User: The target is a bacterial thioesterase: MISYDFHFKVYYKDVDQMGIVYYTRYFEMFEMARTELLNNIGIKVTDVEKNGIFLPVVSASCDYKKTASFEQELLIKTSISTLPKARLNIEYSVHLKKDLSLIASGITRHGFVDKNGKPNKPPAFLLNILNTFFDKDKETI

The starting nanobody is: QLQLVESGGGLVQAGGSMRLSCAASRNVDNYLVGWHRQAPGKQRELVAKILSDVTVYADSVKGRFTISRDNTKNTVYLQMNSLKVEDTAVYYCAATDEFTLRSYWGQGTQVTVSS

Every structure and binding outcome here comes from prediction, not measurement.

What does K49Y in the nanobody's CDR2 do, numbering each chain sequentially?

Reply: It is predicted to be very harmful. K49 hydrogen-bonds to the backbone of target D99 and rests against target L100, whereas the mutant has no reliable pose. Tyrosine probably cannot reproduce that bond with its rigid ring. The starting design remains the reference.

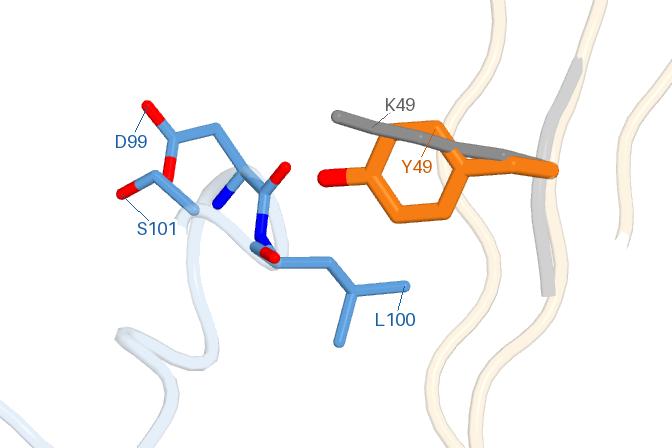
K49Y is overlaid on the reference pose, with the old side chain gray, the new one orange, and target D99, L100 and S101 blue. Throughout, dashed lines are the polar contacts of just the one model drawn; only those that persist from model to model count as bonds in the text.

User: What about E98M in CDR3?

Reply: That is a large predicted loss. E98 lies against target H95, and with methionine the nanobody cannot be placed confidently. This spot may need something that only the acidic side chain supplies.

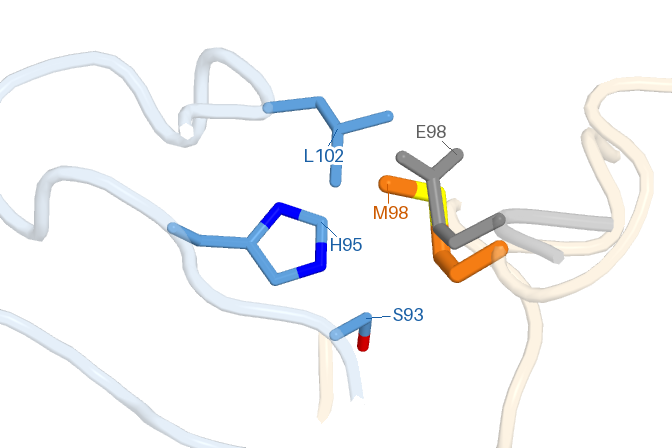
E98M is overlaid on the reference pose beside target S93, H95 and L102.

User: And L51S in CDR2?

Reply: It is predicted to be harmless, though no improvement, so the reference stands. L51 touches target L75, K77, H95 and L100. Serine keeps the L100 contact and hydrogen-bonds to K77. Binder N30 and S52 lose their links to K77, but binder E98 gains a salt bridge to it and a backbone hydrogen bond with target S93, and binder F99 reaches target T78. These gains plausibly offset the lost packing.

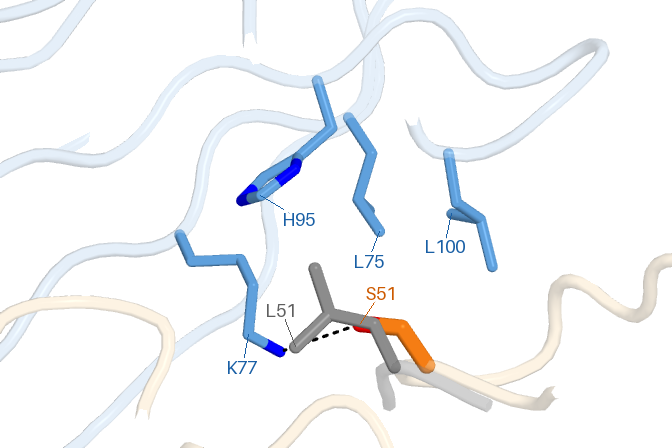
L51S is shown with target L75, K77, H95 and L100.

User: How does N30E/D53L fare?

Reply: It is predicted to bind much worse. In the reference, N30 in CDR1 meets target M1 and K77, while D53 in CDR2 only grazes target H7. The mutant's pose is uncertain, and neither swap can be blamed alone.

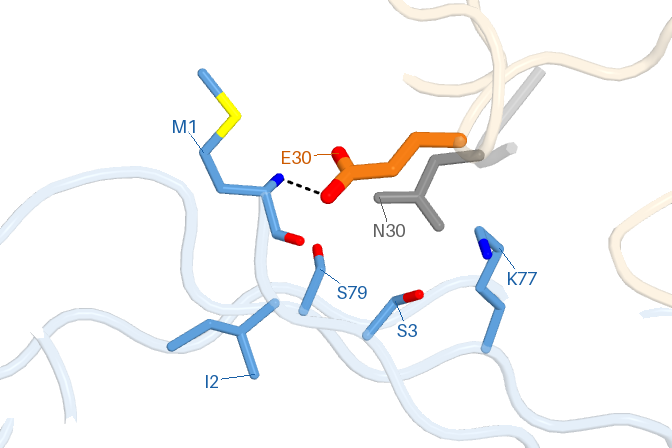
N30E is shown with target M1, S3, K77 and S79.

User: What happens with L32R in CDR1?

Reply: The swap is predicted to destabilize the complex severely. L32 makes a hydrophobic contact with target L100, and no dependable pose emerges with arginine. A long, charged side chain likely suits that nonpolar partner poorly.

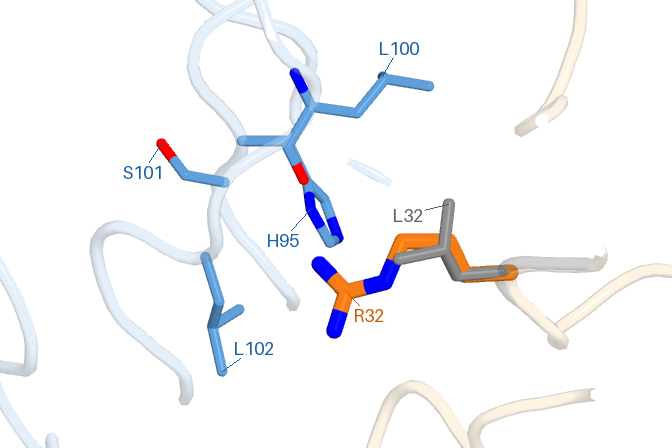
L32R is overlaid on the reference pose near target H95, L100 and L102.

User: And V54I in CDR2?

Reply: This is predicted to be helpful, and the mutant becomes the reference. Isoleucine keeps valine's contacts with target K97 and L100 and also reaches target L75. Its extra carbon appears to extend the hydrophobic packing.

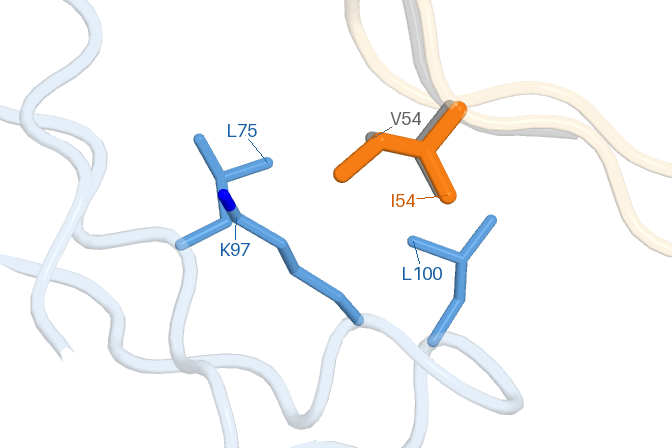
V54I is shown with target L75, K97 and L100.

User: What does L51D/L101M do on that background?

Reply: It brings a large predicted loss. Binder L51 sits among target L75, K77, H95 and L100, and L101 in CDR3 touches target L102. The mutant has no trustworthy pose. Burying an acid beside leucines could be costly, but its effect cannot be separated from the methionine's.

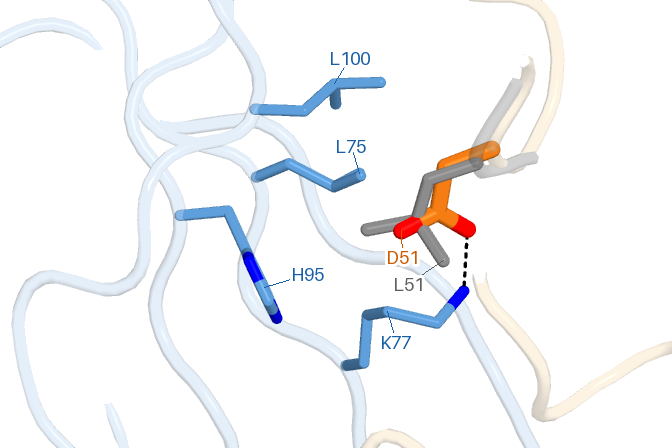
L51D is shown with target L75, K77, H95 and L100.

User: How about K49F?

Reply: The mutant is predicted to bind far more weakly, and its placement is unresolved. Phenylalanine cannot donate lysine's hydrogen bond to the backbone of target D99. Together with K49Y, this suggests that an aromatic ring near target L100 is no substitute for a flexible, charged donor.

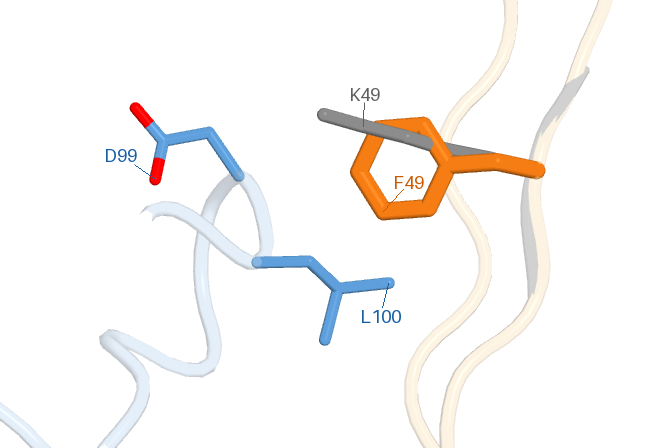
K49F is overlaid on the reference pose beside target D99 and L100.

User: And L32R/V56M?

Reply: The pair is predicted to be very harmful. Binder L32 in CDR1 and V56 in CDR2 both touch target L100, and V56 also meets target D99. The mutant yields no convincing complex. L32R is a large predicted loss alone and may account for this, so little can be said about V56M.

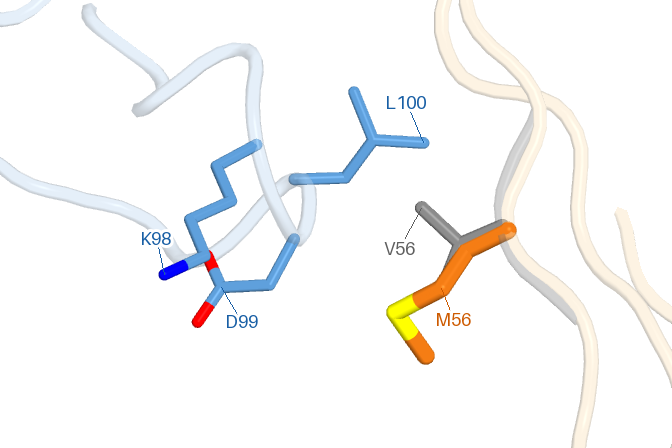
V56M is overlaid on the reference pose near target K98, D99 and L100.

User: What does E98Q do?

Reply: It is predicted to destabilize the complex greatly. The glutamate's contact with target H95 gives way to an uncertain pose. Glutamine is polar and nearly the same shape, which points to the negative charge as the feature that matters.

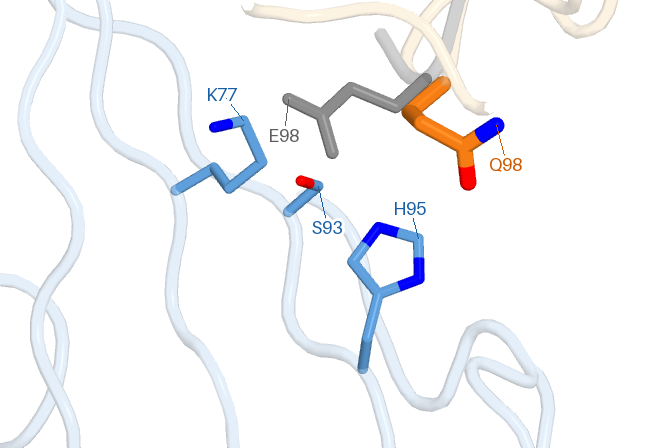
E98Q is overlaid on the reference pose with target K77, S93 and H95.

User: And E98A?

Reply: This too is a large predicted loss, with no settled pose. Alanine removes both the charge and most of the side chain that lies against target H95, and either could contribute.

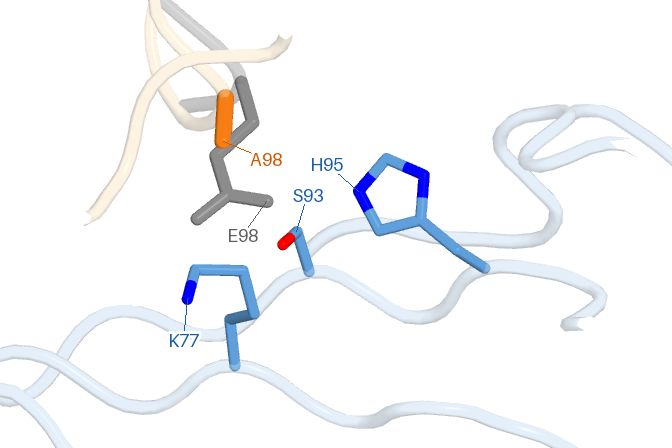
E98A is overlaid on the reference pose with target K77, S93 and H95.

User: What about E98H?

Reply: It is predicted to bind much worse, and the nanobody again has no clear position. Histidine can form hydrogen bonds but offers no negative charge beside target H95, a lack it shares with methionine, glutamine and alanine.

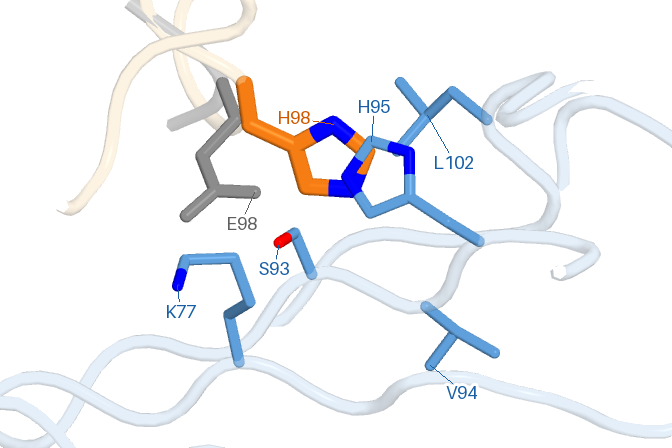
E98H is overlaid on the reference pose near target K77, S93, H95 and L102.

User: How does L32M fare?

Reply: It is predicted to bind about as well as the reference, which stays unchanged. Methionine touches target L100 just as leucine does. Unlike arginine, it preserves the nonpolar character, which probably explains the tolerance.

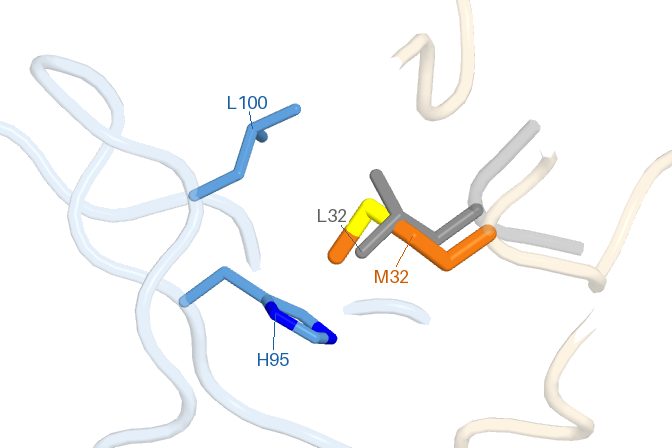
L32M is shown with target H95 and L100.

User: What happens with L51W?

Reply: It is predicted to be very harmful. Leucine fits among target L75, K77, H95 and L100, but with tryptophan no reliable arrangement emerges. Since the smaller serine is tolerated here, the bulky ring probably exceeds the available space.

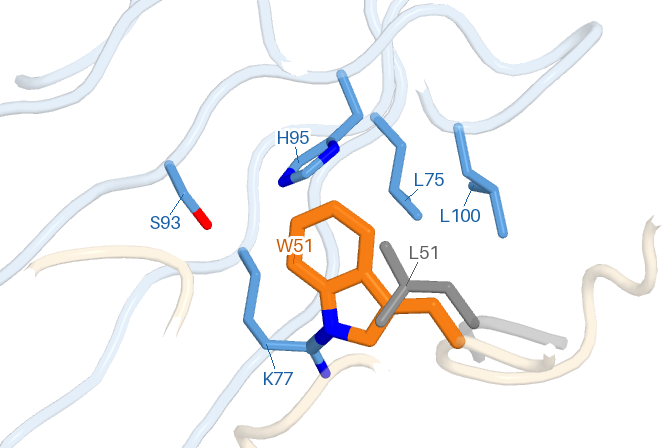
L51W is shown with target L75, K77, S93, H95 and L100.

User: And D29G/F99K?

Reply: That mutant is predicted to bind more weakly. Position 29 in CDR1 only brushes target K77 with either residue. F99 in CDR3 spreads over target S79, E91, Y92 and S93, whereas lysine retains only E91. Losing the ring's broad contact with these strands is the likelier cause, although the swaps are not tested separately.

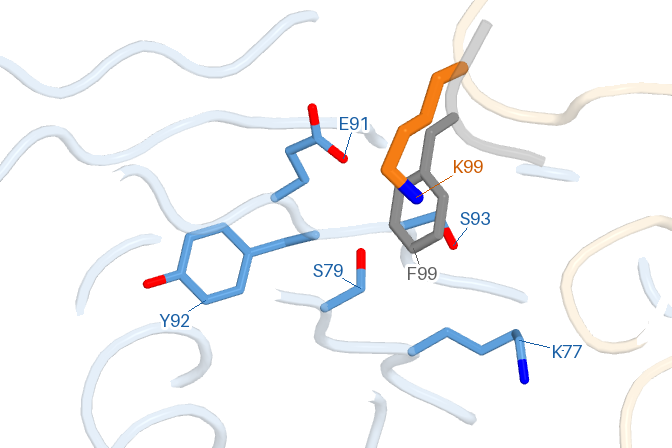
F99K is shown with target S79, E91, Y92 and S93.

User: What does D29I/D97Y do?

Reply: It is a predicted gain, and both swaps join V54I in the reference. Where binder D29 only skims target K77, I29 makes a backbone hydrogen bond with it, while binder N30 loses its contact with that lysine. In CDR3, D97 has no consistent partner, and Y97 lightly touches target M1, S79, S81 and E91. The new bond or the ring's added surface may help, but neither swap can be credited alone.

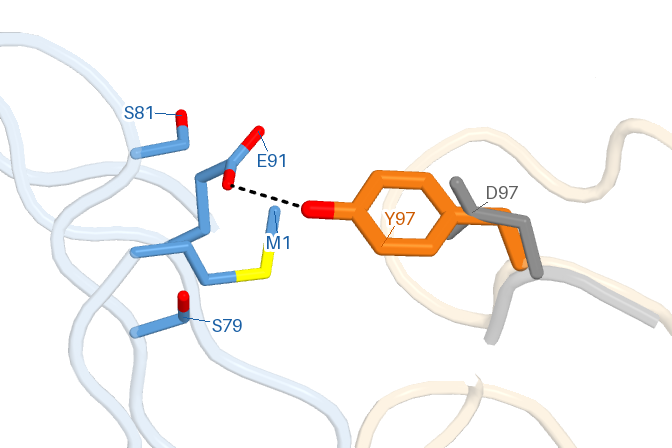
D97Y is shown with target M1, S79, S81 and E91.

User: How does L32M fare on this background?

Reply: Here it is predicted to stabilize the complex, and it is carried into the reference. Methionine again takes over leucine's contact with target L100, and binder E98 now gains a hydrogen bond to target H95. The contact at position 32 does not itself explain the gain. As the same swap is neutral without D29I/D97Y, its value seems to depend on the surrounding loops.

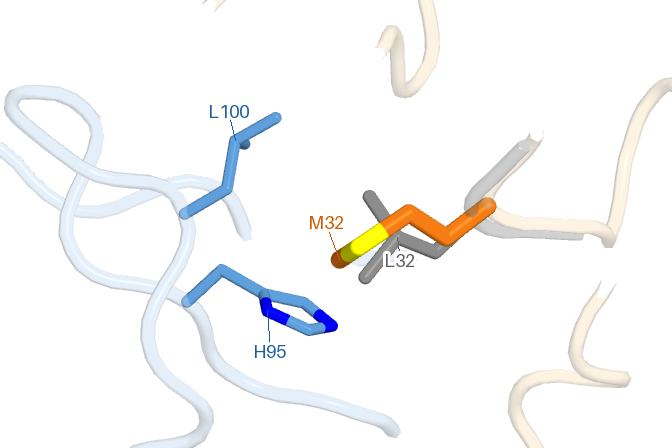
L32M is shown beside target H95 and L100.

User: And S52E in CDR2?

Reply: The mutant is predicted to bind far more weakly, so the reference stands. S52 hydrogen-bonds to target D5 and K77. Glutamate loses both bonds and presses its negative charge against D5, which likely repels it. Binder N30 and E98 pick up contacts with target K77, apparently too little to compensate.

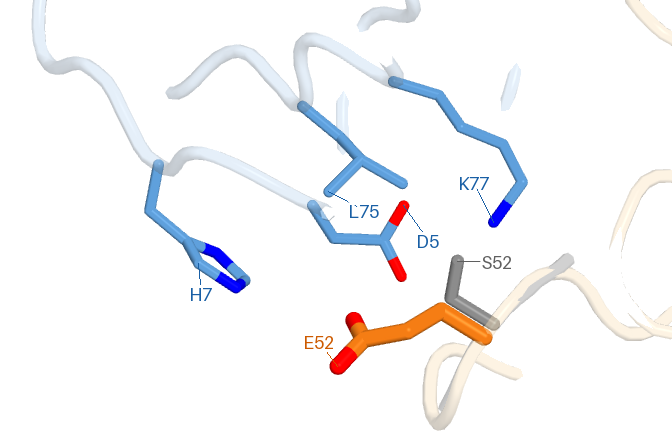
S52E is shown with target D5, H7, L75 and K77.

User: Which design ranks highest overall, and what does this target want from a binder?

Reply: The best is D29I/L32M/V54I/D97Y, which is predicted to bind far better than the start and has a confidently modelled interface. Its sequence is: QLQLVESGGGLVQAGGSMRLSCAASRNVINYMVGWHRQAPGKQRELVAKILSDITVYADSVKGRFTISRDNTKNTVYLQMNSLKVEDTAVYYCAATYEFTLRSYWGQGTQVTVSS

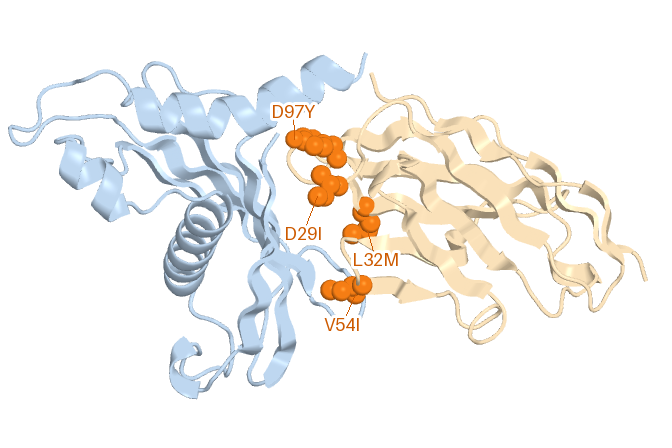
The whole final complex is shown with the target pale blue, the binder pale orange, and the side chains that differ from the start as orange spheres.

The predictions favor moderately sized nonpolar side chains around target L100, supplied by binder M32, L51, I54 and V56, with L51 and I54 also reaching target L75. Position 51 tolerates serine as well, and nearby binder L101 meets target L102.

Around that patch, they favor specific polar partners: lysine at binder position 49 for the backbone of target D99, serine at 52 for target D5 and K77, and glutamate at 98 for target S93 and H95. An aromatic ring at binder position 99 appears to suit the strands around target S79, E91 and Y92. Binder I29 and Y97 are favored as a pair, and in the best design binder N30 hydrogen-bonds to target S3 and S79.

On the binder, the predictions argue against aromatic rings at 49, arginine at 32, tryptophan at 51, glutamate at 52, and every tested replacement for E98. N30E/D53L, L51D/L101M and D29G/F99K are also disfavored, though only as pairs.